Editing a nanobody against a Methylibium methyltransferase

A lysine on one helix of the target, 3-demethylubiquinone-9 3-methyltransferase from unclassified Methylibium, meets aromatic, acidic and hydroxyl side chains of the starting nanobody all at once.

Target sequence: MQIIQPWALPARPGESAAELQSRRDHAYFQRETAANGAWLERLGVQLSFAGKRVLEIGCGHGALSVHAAQAGASSVLGIDLDDDRIAFAGANLKANFGKLQGRVRFQSIDIAELQGEFDLIISKDTFEHVEQLDAMVGHIFRLLAPGGVLAAGFSPFYFSPWGDHGRFKLRLPWLHAILPEAWLCRRISAHCGKTIRSAMDLGLNKLRPEQLQRYLGARDWAATEIRYNRGRSPLLPVFNLLRKITPLERFFTVGVYLRAIKKS

Starting nanobody: QVQLVESGGGMVQPGGSLRLSCAASGFTVSDYQMSWVRRAPGKGPEWVSYIFSGRDYTLYADSVKGRFTISRDNAKNTLYLQMNSLKPEDTALYYCARDAPGSNDTDYWGQGTQVTVSS

That lysine is target Lys94, with numbering sequential along each chain rather than by an antibody scheme. The binder's CDR2 lies against the same helix and another that carries target Ser22, while its CDR3 runs beside the target strand from Arg105 to Ser108. All structures and binding outcomes here are computed, and none has been measured. Each candidate is made by editing the template, the best binder design so far.

1. Problem: What do Tyr57Leu and Thr58Asn do in CDR2? Solution: They are predicted to be very harmful, and the starting design remains the template. Binder Tyr57 rests on target Ser22 and hydrogen-bonds to target Asp25, while binder Thr58 has a backbone hydrogen bond with that serine. The candidate cannot be placed reliably on the target. Leucine's lack of a polar group may matter, but either edit could be responsible.

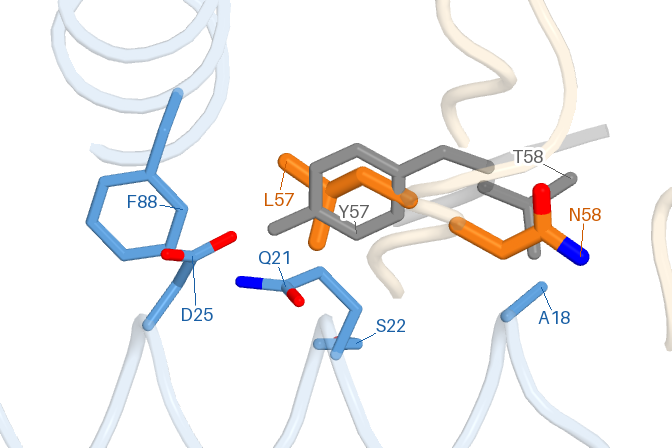
Tyr57Leu and Thr58Asn, with old side chains in gray, new ones in orange, and target residues including Ser22 and Asp25 in blue. Throughout, dashed lines are the polar contacts of just the one model drawn; the description keeps to bonds found in a majority of the models.

2. Problem: How does Asp99Gln in CDR3 fare? Solution: This candidate is expected to be a weaker binder and is set aside. Binder Asp99 forms a salt bridge with target Lys94, and with glutamine there the modelled complex becomes uncertain. An amide can hydrogen-bond but carries no charge, which suggests that the attraction between acid and lysine matters.

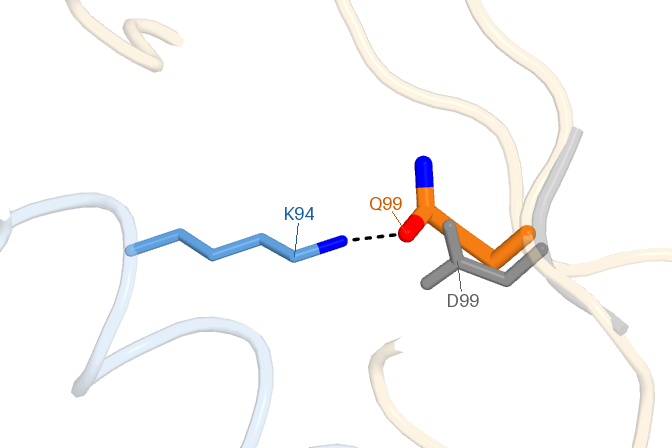
Asp99Gln beside target Lys94.

3. Problem: What follows from the larger CDR2 side chains of Tyr50Trp and Leu59Tyr? Solution: The pair is predicted to be harmless but no improvement, so the template stays. Tryptophan keeps the old tyrosine's packing on target Ala91 and Lys94 and adds Ala95. Binder Tyr59, like the leucine, lies against target Phe88 and Ala91, and it also hydrogen-bonds to target His26, Asn92 and Asn96. There seems to be room here, though the extra contacts bring no evident gain.

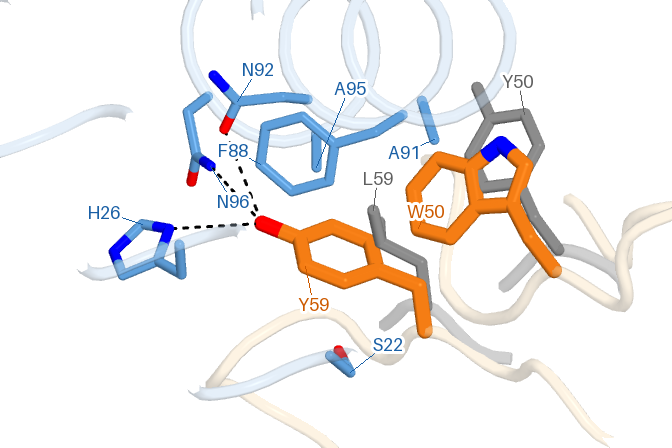
Tyr50Trp and Leu59Tyr with target His26, Phe88, Ala91, Asn92, Ala95 and Asn96.

4. Problem: What is the effect of Phe52Gly in CDR2? Solution: The predicted effect is strongly negative, and the edit is dropped. The template's ring sits against target Ala87 and Phe88, a nonpolar patch of helix, and without it no dependable binding arrangement emerges. Glycine probably leaves that patch uncovered and may also loosen the loop.

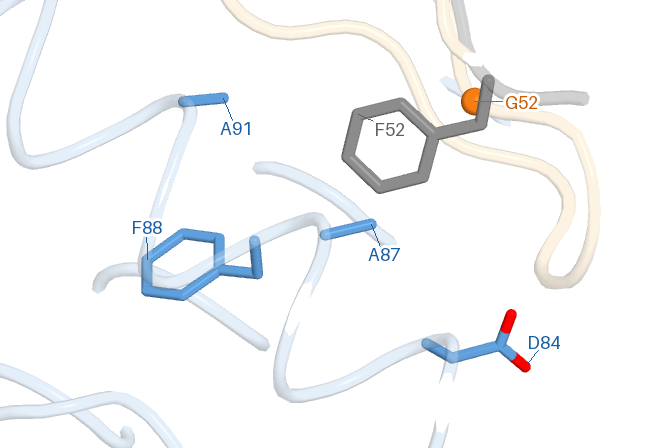
Phe52Gly with target Asp84, Ala87, Phe88 and Ala91.

5. Problem: How does the design respond to Ser103Thr and Asn104Ser in CDR3? Solution: The edits are predicted to be helpful, and both enter the template. Binder Ser103 only grazes target Phe106 and Gln107, whereas threonine, with its added methyl, settles against Gln107. Binder Ser104 keeps the asparagine's backbone hydrogen bond with target Lys94 and its bonding to the backbone of target Phe106, while its packing shifts from target Gly90 to Phe106. Binder Gln33 also gains contact with target Ala87. A closer fit along the strand is plausible, but neither edit can be credited alone.

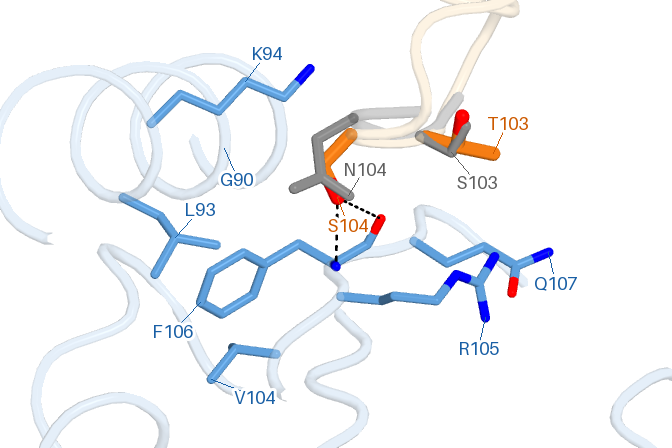
Ser103Thr and Asn104Ser with target Gly90, Lys94, Phe106 and Gln107.

6. Problem: What happens with Arg55Phe in CDR2 and Ser104Ile in CDR3? Solution: A much weaker binder is expected, so neither edit is kept. The candidate has no trustworthy position on the target. Phenylalanine cannot reproduce the arginine's salt bridge with target Asp84, and isoleucine puts a branched, nonpolar group where serine bonds to the backbone of target Phe106. Either change could account for the loss.

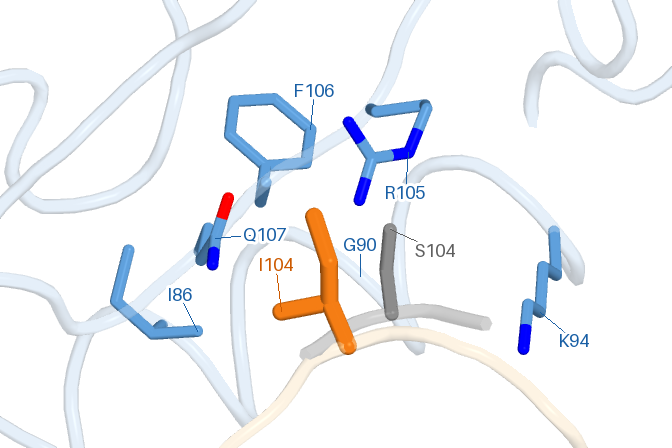
Ser104Ile laid onto the template's pose, with target Ile86, Gly90, Lys94 and Phe106.

7. Problem: What does Ser104Lys do on its own? Solution: It is predicted to be severely harmful, and serine stays. The template's hydrogen bonds to target Lys94 and Phe106 give way to a complex too uncertain to read. Because the backbones of binder and target meet here, a long side chain may not fit, and its positive charge may be unwelcome near target Lys94.

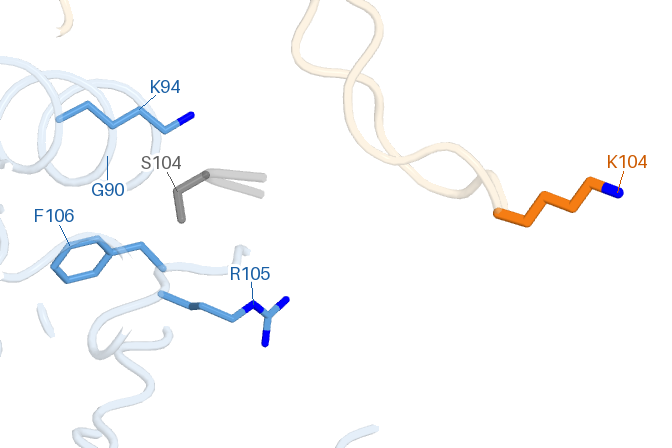
Ser104Lys overlaid on the template's pose, with target Gly90, Lys94, Arg105 and Phe106.

8. Problem: And the opposite charge, Ser104Asp? Solution: The predicted effect is again strongly negative, leaving the template unchanged. No reliable arrangement replaces the serine's contacts with target Lys94 and Phe106. Aspartate is about as large as the asparagine of the starting design, so size alone is a poor explanation. More likely, a charge is costly to bury against the target's backbone, where aspartate's side chain has no hydrogen to donate.

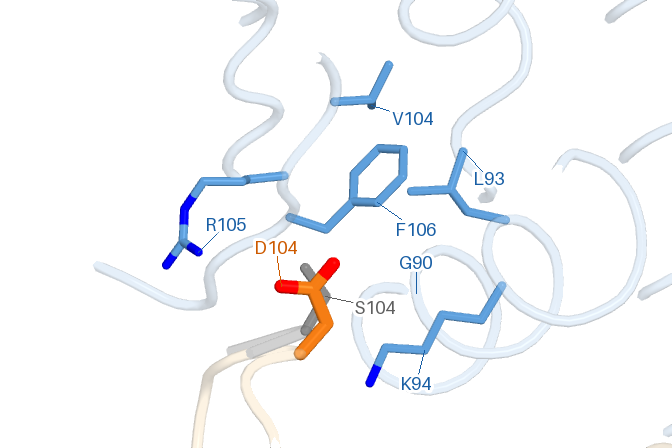
Ser104Asp with target Gly90, Leu93, Lys94, Val104, Arg105 and Phe106.

9. Problem: What if Ser104Asp comes with Thr103Ser, which restores its original neighbor? Solution: This too is expected to be a far weaker binder and is discarded. In the template, threonine lies against target Gln107 and serine bonds to target Phe106, but the candidate's contacts cannot be established. A smaller neighbor apparently does not make aspartate acceptable.

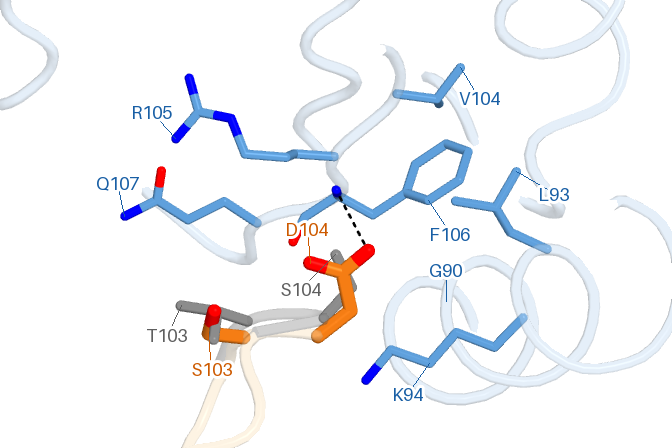
Thr103Ser and Ser104Asp with target Gly90, Lys94, Phe106 and Gln107.

10. Problem: What comes of Tyr50Gln in CDR2 together with Thr103His in CDR3? Solution: The combination is predicted to be very harmful and is not adopted. Glutamine removes the ring that covers target Ala91 and Lys94, while histidine adds bulk where threonine meets target Gln107. No convincing complex results. Since tryptophan is tolerated in candidate 3, binder position 50 may need an aromatic ring, though the histidine could equally be at fault.

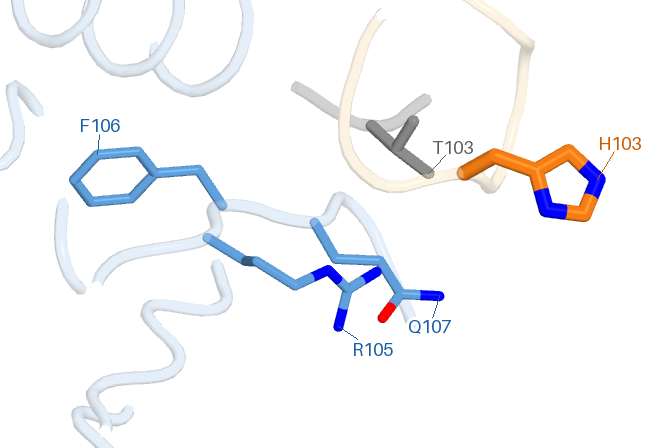
Thr103His placed on the template's pose, with target Arg105, Phe106 and Gln107.

11. Problem: How do Gly102Asn and Ser104Arg fare in CDR3? Solution: Their predicted effect is heavily negative, and the template holds. The binder's glycine and serine pair backbone to backbone with target Ser108 and Phe106 respectively, whereas the edited nanobody finds no clear placement. Arginine fits the pattern of charged residues faring badly at binder position 104, so little can be concluded about the glycine.

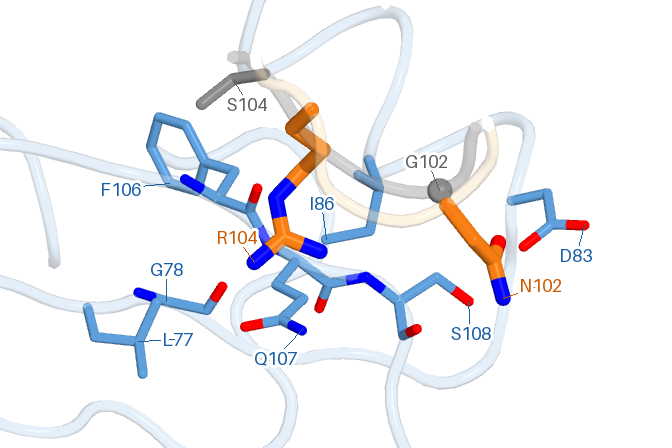
Gly102Asn and Ser104Arg laid onto the template's pose, with target Asp83, Ile86, Phe106, Gln107 and Ser108.

12. Problem: What do Arg55Glu and Asp56Thr do in CDR2? Solution: The predicted effect is about neutral, and the template is retained. The arginine's salt bridge with target Asp84 disappears, and glutamate makes no lasting contact. Threonine, like the aspartate before it, merely brushes target Ala18. This salt bridge therefore seems dispensable, unless removing the neighboring acid offsets its loss.

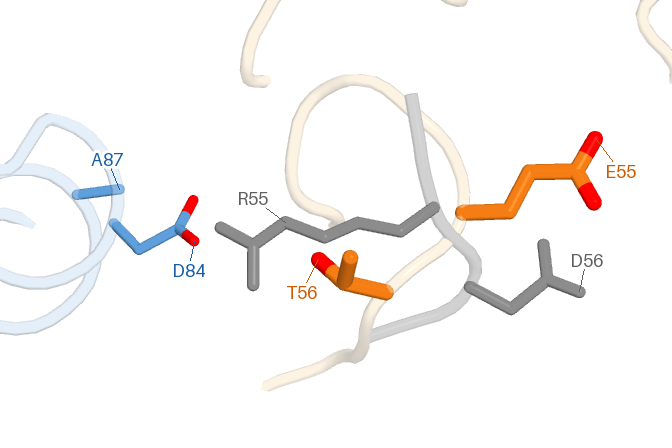
Arg55Glu and Asp56Thr with target Asp84 and Ala87.

13. Problem: What follows from Asp31Ser in CDR1 and Ser53Lys in CDR2? Solution: The candidate is expected to be a stronger binder and becomes the template. Neither original residue has a persistent contact with the target. The new serine has none either, and the lysine only just reaches target Asp83, so the contacts do not explain the gain. Both edits make the binder more positive, which might suit the acidic target pair Asp83 and Asp84.

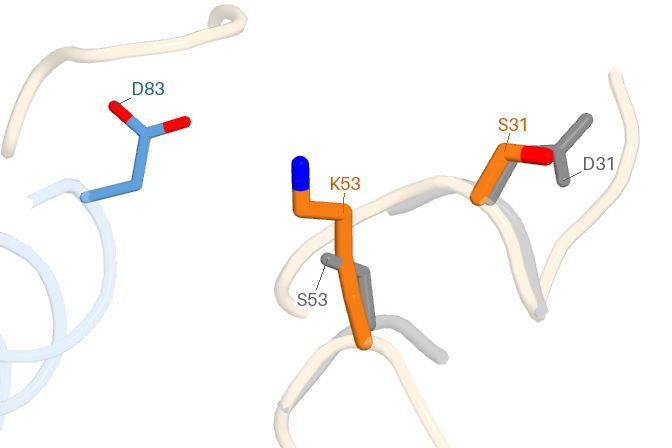
Asp31Ser and Ser53Lys with target Asp83.

14. Problem: What does removing a CDR2 hydroxyl through Tyr57Phe do? Solution: It is predicted to be harmful, so the template keeps tyrosine. That residue lies against target Gln21 and Ser22 and hydrogen-bonds to target Asp25. Phenylalanine retains only the Ser22 contact, and binder Leu59 loses its packing on target His26. A purely nonpolar ring seems poorly matched to this largely polar stretch of helix.

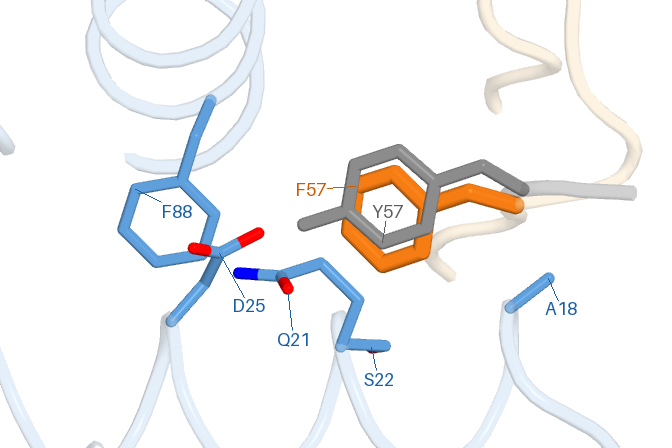
Tyr57Phe with target Ala18, Gln21, Ser22 and Asp25.

15. Problem: What about a small amide in the same place, Tyr57Asn? Solution: A much stronger binder is expected, and the edit joins the template. Asparagine gives up the tyrosine's contacts with target Ser22 and Asp25 and nestles against target Ala18 and Gln21. Binder Leu59 again parts from target His26, so neither that contact nor the Asp25 bond appears essential. A compact polar side chain may suit this surface, although the contacts alone do not explain so large a gain.

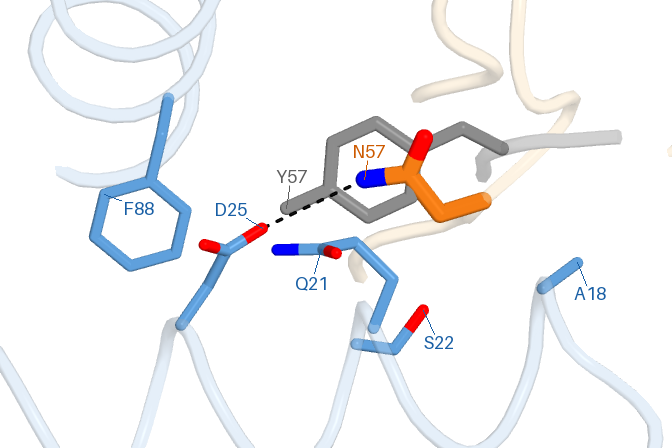
Tyr57Asn with target Ala18, Gln21, Ser22 and Asp25.

16. Problem: How do the flanking CDR2 edits Asp56Glu and Thr58Val fare? Solution: The predicted effect is negative, and both are left behind. Glutamate skims target Ala18 as aspartate does, and valine preserves the backbone hydrogen bond with target Ser22. Binder Arg55 and Thr103 even gain packing on target Asp84 and Gln107 respectively. The contacts leave the decline unexplained, though losing the threonine hydroxyl is one possible cause.

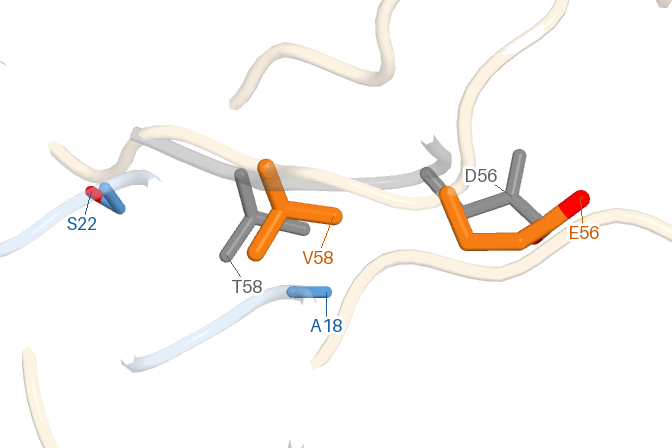
Asp56Glu and Thr58Val with target Ala18 and Ser22.

17. Problem: What results from Asn57Leu in CDR2 with Asp99Lys in CDR3? Solution: The pair is predicted to be highly harmful, and the template stands. Leucine replaces the polar residue beside target Ala18 and Gln21, while lysine replaces the acid paired with target Lys94. How the candidate would sit is unclear. Repulsion between the lysines would agree with candidate 2, but the leucine may contribute too.

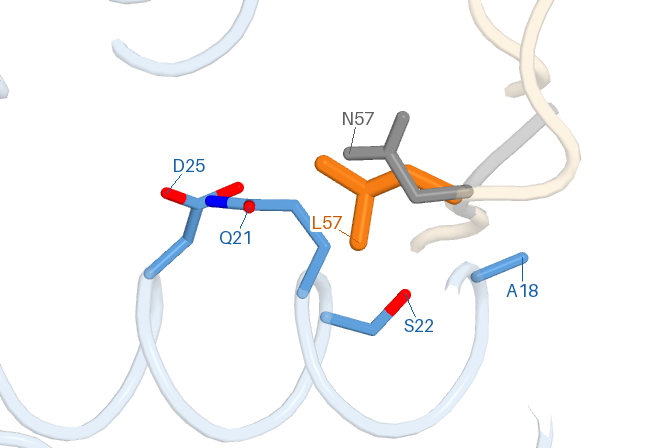
Asn57Leu overlaid on the template's pose, with target Ala18, Gln21, Ser22 and Asp25.

The best design overall is candidate 15, which carries Asp31Ser, Ser53Lys, Tyr57Asn, Ser103Thr and Asn104Ser. It is expected to be a far stronger binder than the starting nanobody, and its interface is predicted with confidence.

Final sequence: QVQLVESGGGMVQPGGSLRLSCAASGFTVSSYQMSWVRRAPGKGPEWVSYIFKGRDNTLYADSVKGRFTISRDNAKNTLYLQMNSLKPEDTALYYCARDAPGTSDTDYWGQGTQVTVSS

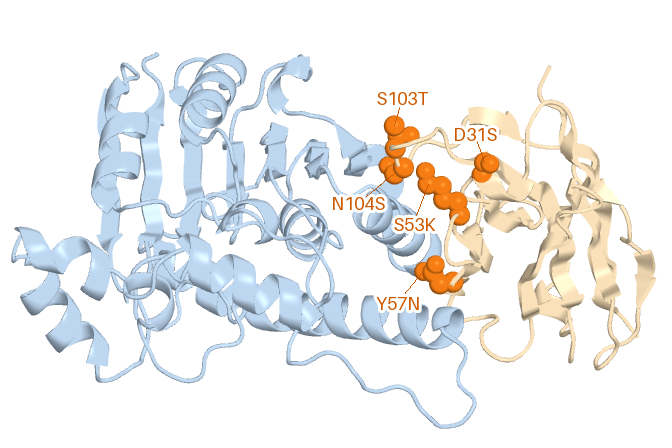
The whole final complex, with the target in pale blue, the binder in pale orange and the side chains that differ from the start as orange spheres.

What does this target want from a binder? The predictions favor surrounding target Lys94 with an acid at binder position 99 and an aromatic ring at 50, supported by binder Trp47 and Thr106, which no candidate tests. They also favor binder Phe52 over the nonpolar patch of target Ala87, Phe88 and Ala91, with leucine sufficient at binder position 59.

Along the target strand, the modelled interface relies on backbone pairing by binder Gly102 and Ser104, beside a salt bridge from binder Asp105 to target Arg105. A small, neutral, polar residue is preferred at binder position 104, with serine next to Thr103 the best combination tried. Facing target Ala18 and Gln21, asparagine is the favored choice at binder position 57, and the more positive binder pair Ser31 and Lys53 is predicted to help from the periphery.

On the binder, the predictions argue against either charge at 104, removing the ring at 52, losing the acid at 99 and, probably, any wholly nonpolar side chain at 57. They give no reason to pursue extra contacts for their own sake.